# Side-chain swaps in a minibinder against an MmpS family protein

The binding site on this MmpS family protein from Mycobacteriaceae poses a mixed chemical problem. Its β-strands expose aromatic and aliphatic side chains among amides and charges of both signs, so a helical binder must cover nonpolar surface while accommodating the polar groups beside it.

Target sequence: MRDTFGVNGGAGSGEGNAGDTKPFHPKHITYEITGVPDGTVDANYRDENGQPHLVDGVPLPWSFTIVTTLPSMSANIVAQGSTTVHALRCRVIVDGEVRDDRNSSEYQPFIYCLVKSV

Starting binder, 65 residues: MSEEEKQELRDILEAYEKYGSTAERFLKNNGIAEDTDDPDEADIVASAFELDRRWREAIQKRLNQ

Predicted complex (target, then binder):
Amino acid sequence: MRDTFGVNGGAGSGEGNAGDTKPFHPKHITYEITGVPDGTVDANYRDENGQPHLVDGVPLPWSFTIVTTLPSMSANIVAQGSTTVHALRCRVIVDGEVRDDRNSSEYQPFIYCLVKSV
Amino acid sequence: MSEEEKQELRDILEAYEKYGSTAERFLKNNGIAEDTDDPDEADIVASAFELDRRWREAIQKRLNQ
């Protein structure tokens, strides 16, 4: 019950329920995009502050790792392949665990991967 | 850029005018409504249209050179 309403049940108690007294563990979130054939991709991903970050024309395969201390961050990436790319795969990997893994095989594919709470 | 490559880019832009953007097809294929109330899906929608807009503008610029 204490964890559902403002979470200030007591600072430093054995329950660890005094709001944000839990240690914030850095989480390593890796975005991966691969294509068939290789080519380029434009992508928009959530950075370590939960803000969108756009990259244009980056070569496939593409991988990027952020380190975040935000609790329960929503991590997503959306990507569109260049005209020569037939298929894309994306993954979101949180601390070494694959949390989303999608494939798209359409002309000039668009793809997304989403982890609602890391 | 070859004339064949230029014509392919024109065909893509023409399809955009007739059948909607690649972002619209992507969202439909993934069952994501453009007017979704889900904030995570709304992020996906906004990202898709922004990427599509930037891509279309880049193609038009290449054709006009």

The binder presents mainly its second and third helices to this sheet. Every structure here, and every gain, loss or absence of effect, is computed rather than measured. Each variant is compared with the parent sequence, the best design up to that point, and swaps always refer to binder residues.

## Ile32Phe/Asp40Trp/Ile44Val

Loop residue Ile32 touches the target's Tyr112. In helix 3, Asp40 hydrogen-bonds to target Ser74 and meets Leu114 and Lys116, while Ile44 covers target Asn76, Val78 and Tyr112. Predicted affinity is lower after these swaps. Phe32 keeps its contact, and Trp40 trades the Ser74 bond for one to the Lys116 backbone. Val44 no longer reaches Asn76, and binder Asp38 loses its salt bridge to Lys116. These losses may outweigh the new polar contacts made by binder Arg25.

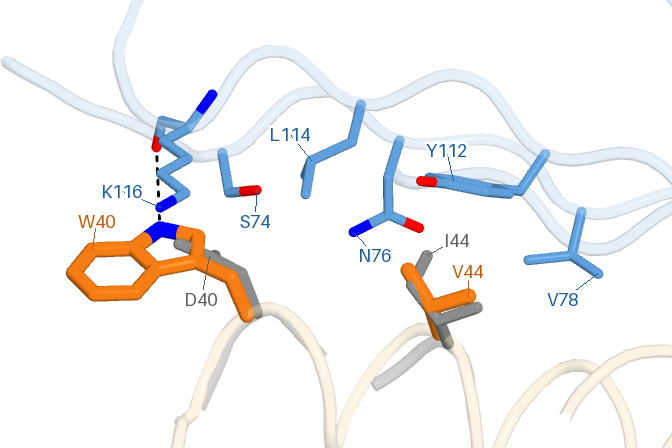
Asp40Trp and Ile44Val near target Ser74, Val78, Tyr112 and Lys116, with old side chains gray, new ones orange and target residues blue. Dashes in these pictures mark polar contacts in a single prediction; a bond that most other predictions lack is treated as absent in the text.

## Ala23Ile/Phe26Leu/Asp43Ser

In helix 2, Ala23 rests on target Phe110, and Phe26 spans Phe110, Ile111 and Tyr112. Asp43 in helix 3 pairs with target Arg46. The combination is expected to reduce affinity sharply. Ile23 stays on Phe110, but Leu26 reaches only that residue, and Ser43 replaces the salt bridge with a hydrogen bond. Reduced aromatic coverage and the missing charge are both plausible causes.

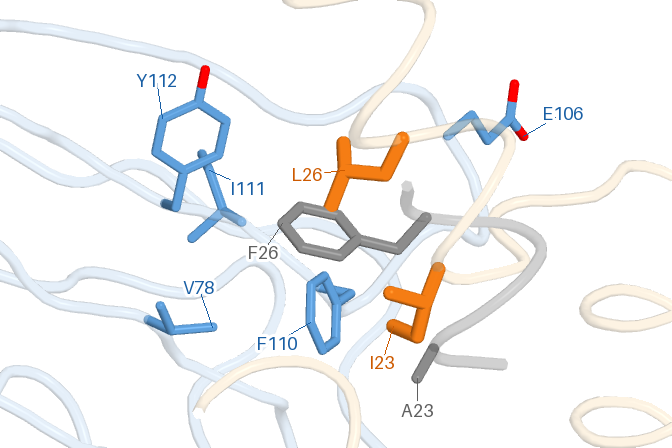
Phe26Leu and Ala23Ile beside target Phe110, Ile111 and Tyr112.

## Lys6Arg/Tyr19Asp/Asn29Arg

Lys6 and Tyr19 in helix 1 have no stable target contact, whereas Asn29 in helix 2 hydrogen-bonds to target Glu106. Predicted affinity is essentially unchanged. Arg6 and Asp19 stay off the interface, and Arg29 lies against Glu106 without forming a salt bridge, which may explain why its charge brings no evident benefit.

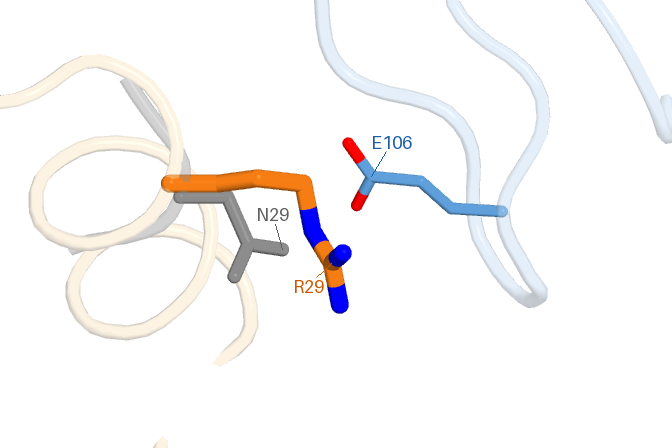
Asn29Arg beside target Glu106.

## Ile32Leu/Asp38Glu/Ser47Ala

Ile32 touches target Tyr112, and Asp38, also in the loop, pairs with target Lys116. Ser47 in helix 3 sits on target Asn44 and Val78, hydrogen-bonding to the former. The swaps leave predicted affinity about level. Leu32 and Ala47 preserve the packing, while the salt bridge and hydrogen bond disappear. Both bonds seem dispensable, although a new one from binder Tyr16 to target Gln80 could compensate.

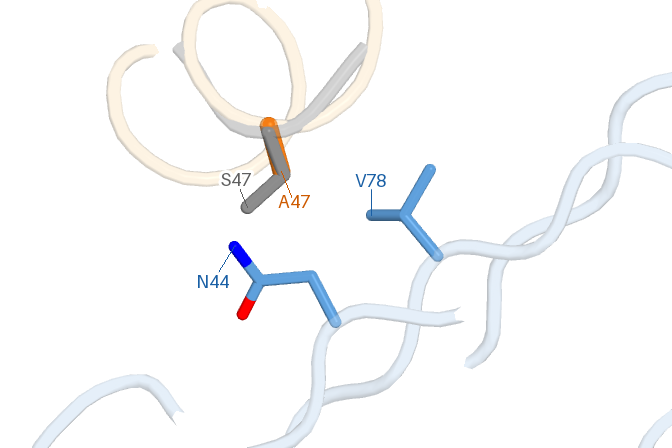
Ser47Ala next to target Asn44 and Val78.

## Thr22Pro/Ala23Ile/Asn29Arg

Along helix 2, Thr22 and Ala23 contact target Phe110, with Thr22 also hydrogen-bonded to target Gln80 and Asn29 to target Glu106. This variant is expected to enhance affinity and becomes the parent sequence. Pro22 lies against target Pro109 and Phe110, Ile23 remains on Phe110, and Arg29 only grazes Ser105 and Gln108. Proline may add nonpolar contact and stiffen the start of the helix, although its effect is not isolated.

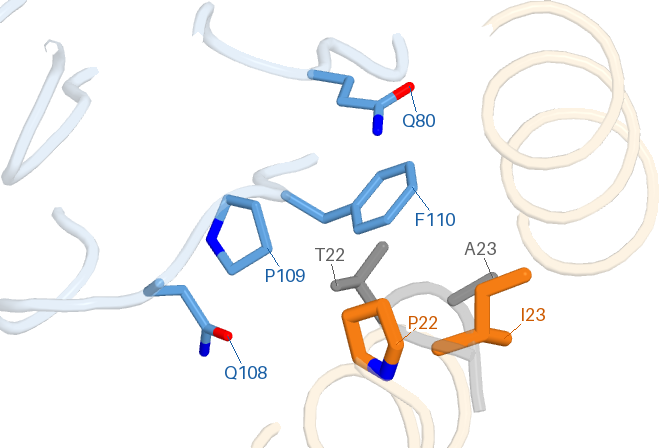
Thr22Pro and Ala23Ile near target Gln80, Pro109 and Phe110.

## Ile12Val/Phe26Leu/Ser47His

Ile12 in helix 1 touches target Thr83, Phe26 spans target Phe110 to Tyr112, and Ser47 sits on target Asn44 and Val78. Predicted affinity is much lower. Val12 keeps its contact, but Leu26 misses Ile111, His47 lacks the Asn44 hydrogen bond, and binder Ala48 leaves Phe110. Since the Ala47 variant tolerates losing that bond, histidine's bulk or the missing ring at 26 is a likelier cause.

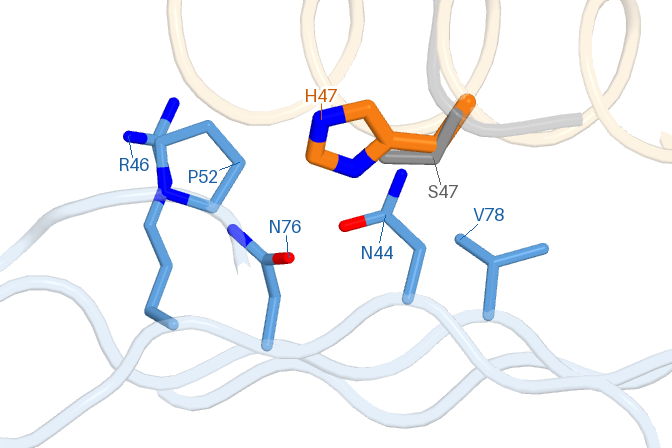
Ser47His among target Asn44, Arg46, Asn76 and Val78.

## Ile12Gly/Ala48Phe/Asp52Ser

Ile12 contacts target Thr83. In helix 3, Ala48 rests on target Phe110, and Asp52 skims Gln80 and Phe110. A large drop in predicted affinity follows. Gly12 nearly loses Thr83, Ser52 only brushes Gln80, and Phe48 reaches Val78 as well as Phe110. The added ring may crowd a closely fitted spot, and glycine may destabilize helix 1.

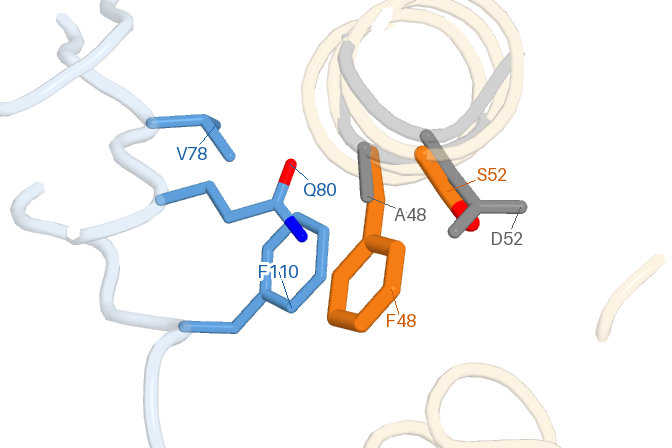
Ala48Phe and Asp52Ser beside target Val78, Gln80 and Phe110.

## Asp37Glu/Trp55Phe/Gln60Lys

Trp55 in helix 3 lies on target Gln80 and Thr83, while Asp37 in the loop and Gln60 in helix 3 make no lasting contact. Predicted affinity is higher, so all three swaps pass into the parent sequence. Phe55 retains both contacts and also meets target Gln108, whereas Glu37 and Lys60 remain free. The smaller ring may fit better, but indirect effects of the other swaps cannot be excluded.

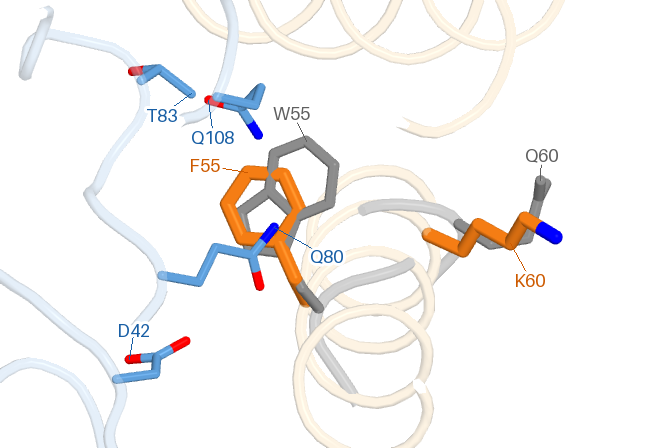
Trp55Phe near target Gln80, Thr83 and Gln108.

## Ala15Met/Phe26Tyr/Phe55Asn

Ala15 in helix 1 has no steady partner, Phe26 covers target Phe110 to Tyr112, and Phe55 covers target Gln80, Thr83 and Gln108. Together these swaps are expected to reduce affinity greatly. Met15 stays uninvolved and Tyr26 adds target Ser104 to its contacts, but Asn55 scarcely reaches Gln80 and Gln108. Binder residues 12, 22 and 30 also lose packing. Removing the ring at 55 probably contributes, though the tyrosine hydroxyl could also disturb the fit.

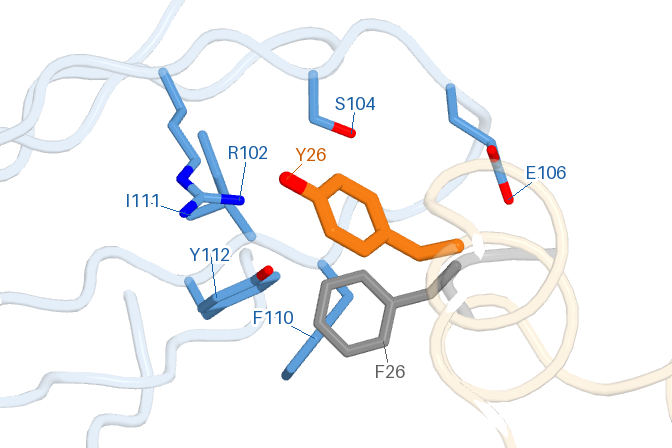
Phe26Tyr beside target Ser104, Phe110, Ile111 and Tyr112.

## Lys6Arg/Glu8Tyr/Ile23Ala

Lys6 and Glu8 in helix 1 are not in steady contact with the target, and Ile23 touches its Phe110. Predicted affinity holds steady. Arg6 remains free, Tyr8 meets target Thr83 and hydrogen-bonds to its backbone, and Ala23 still reaches Phe110. Binder Arg25 loses a salt bridge to target Glu106, so gains and losses may cancel.

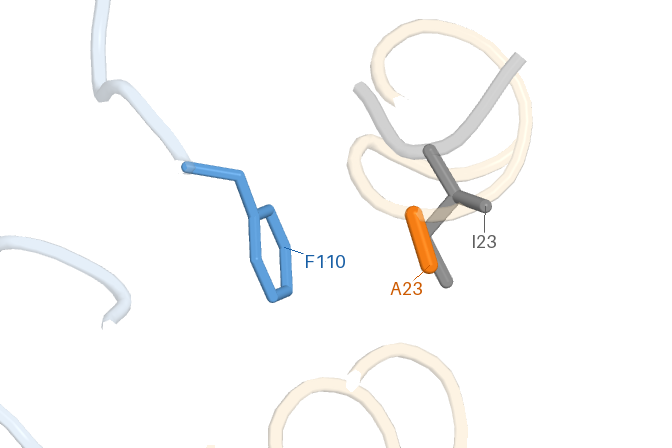
Ile23Ala against target Phe110.

## Ala15Leu/Ile23Val/Phe26Leu

Ala15 lacks a target partner, Ile23 rests on target Phe110, and Phe26 extends from there across Ile111 and Tyr112. Here predicted affinity is lower. Leu15 gains target Tyr107 and Val23 keeps Phe110, but Leu26 loses Ile111 and Tyr112. All three Leu26 variants cover less of this patch and fare worse, which suggests that the ring matters.

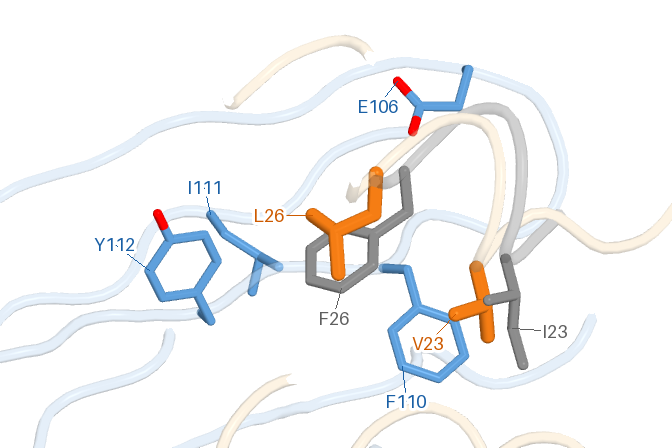
Phe26Leu and Ile23Val near target Phe110, Ile111 and Tyr112.

## Arg29Lys/Asp43Glu/Leu51Gly

In the parent sequence, Arg29 now pairs with target Glu106 and bonds to the Ser105 backbone, while Asp43 pairs with target Arg46. Leu51 in helix 3 nestles among target Asp42, Ala43, Leu54, Val78, Ala79 and Phe110. Predicted affinity is far lower. No reliable binding geometry emerges, so new contacts cannot be assigned. With both charges conserved, the likeliest cause is glycine, which removes a central hydrophobic side chain and favors helices poorly.

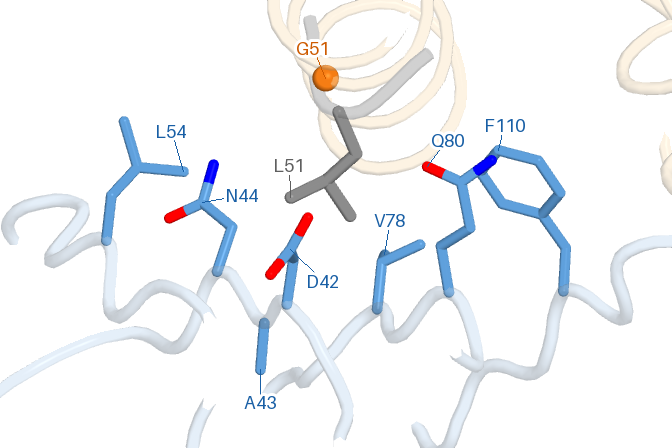
Leu51Gly, with the variant superimposed on the parent's pose, near target Asp42, Leu54, Val78 and Phe110.

## Ile44Thr/Asp52Ala/Arg54Asn

Binder Ile44 contacts target Val78, Tyr112 and Leu114, and Asp52 skims target Gln80 and Phe110. Binder Arg54, also in helix 3, lies along target Leu54 and pairs with Asp56. The variant is expected to reduce affinity severely. Its placement is too uncertain for contacts to be read. Threonine would bring a hydroxyl into a nonpolar patch, and asparagine cannot form the salt bridge, so either could be responsible.

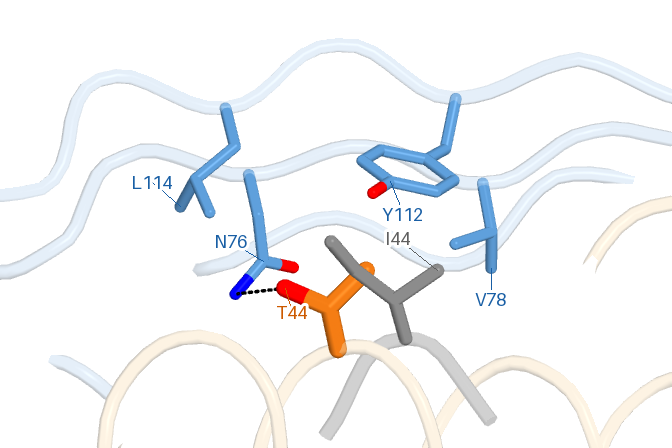
Ile44Thr with target Asn76, Val78, Tyr112 and Leu114.

## Glu8Tyr/Ile23Ala/Glu50Lys

Glu8 has no stable contact, Ile23 meets target Phe110, and Glu50 in helix 3 touches target Leu54. No appreciable change in affinity is predicted. Tyr8 bonds to the target Thr83 backbone, Ala23 keeps Phe110, and Lys50 only brushes Leu54. Tolerance of the charge reversal suggests that position 50 is peripheral.

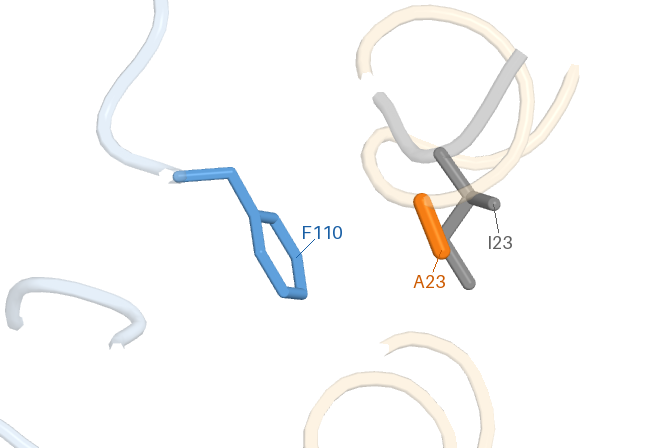
Ile23Ala beside target Phe110.

## Glu8Tyr/Ile23Ala/Glu57Ala

Neither Glu8 nor Glu57, in helix 3, engages the target, while Ile23 contacts its Phe110. Predicted affinity matches the parent's closely. Tyr8 again meets target Thr83, Ala57 stays free, and Ala23 retains Phe110. Isoleucine's extra bulk appears to add little at position 23.

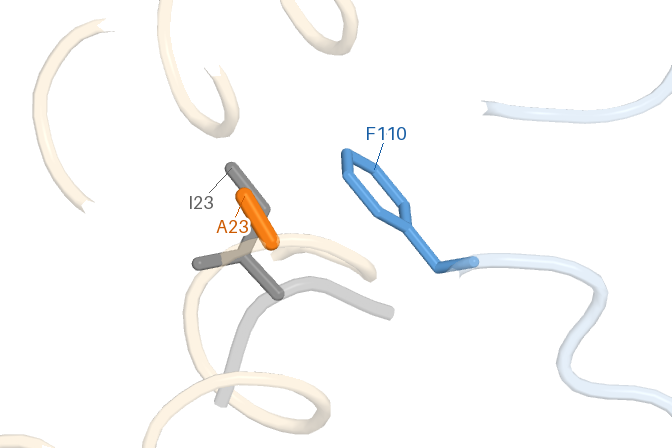
Ile23Ala and target Phe110.

## Glu8Tyr/Glu50Lys/Glu57Ala

Of these three glutamates, only Glu50 has a steady contact, with target Leu54. The expected effect on affinity is neutral. Tyr8 engages target Thr83, Lys50 grazes Leu54, and Ala57 makes no contact. As in every Tyr8 variant, binder Arg25 loses its salt bridge to target Glu106, possibly offsetting the new interaction.

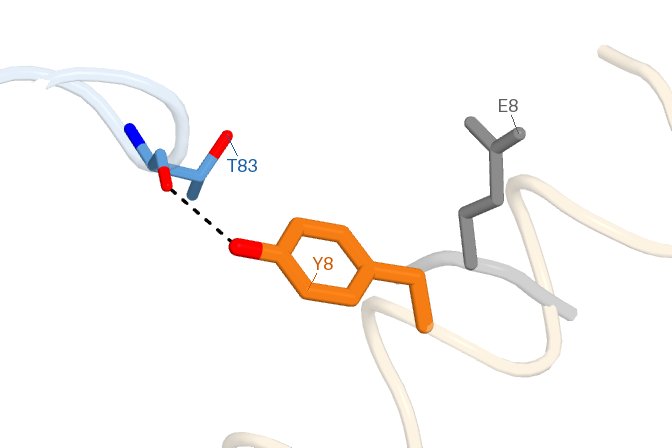
Glu8Tyr beside target Thr83.

## The resulting design

The best design carries Thr22Pro/Ala23Ile/Asn29Arg and Asp37Glu/Trp55Phe/Gln60Lys. Its predicted affinity is higher than that of the starting binder, and its interface is modelled with confidence.

Final binder sequence: MSEEEKQELRDILEAYEKYGSPIERFLKRNGIAEDTEDPDEADIVASAFELDRRFREAIKKRLNQ

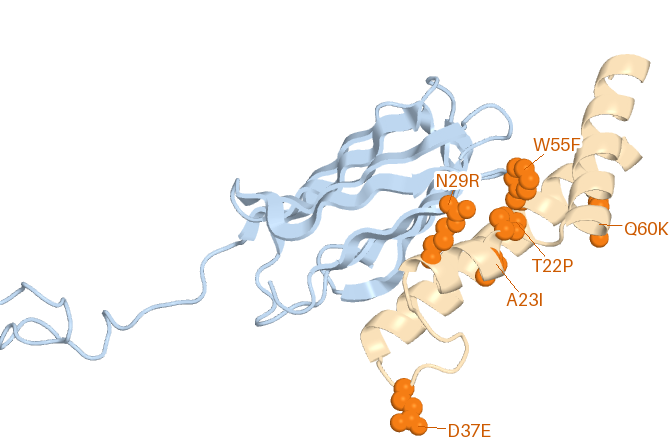
The whole final complex, with the target pale blue, the binder pale orange and side chains that differ from the start as orange spheres.

## What the predictions favor

Because swaps come in groups, preferences at individual positions remain inferences. The predictions favor a hydrophobic core in which binder Phe26 spans target Phe110 to Tyr112, while binder Ile44 and Leu51 flank target Val78. Proline at binder position 22, against Phe110, and phenylalanine at 55, over target Gln80, Thr83 and Gln108, each accompany a predicted gain. Binder positions 47 and 48 appear to need small side chains, serine or alanine at 47 and alanine at 48, whereas 23 accepts alanine or isoleucine.

At the rim, the favored design pairs binder Asp43 with target Arg46, Arg54 with target Asp56, and Arg25 and Arg29 with target Glu106. Binder positions 6, 8, 50 and 57 tolerate change. The predictions argue against shrinking the side chains at 26, 44 or 51, putting a small polar residue at 55, placing rings at 47 or 48, or neutralizing the charges at 43 and 54.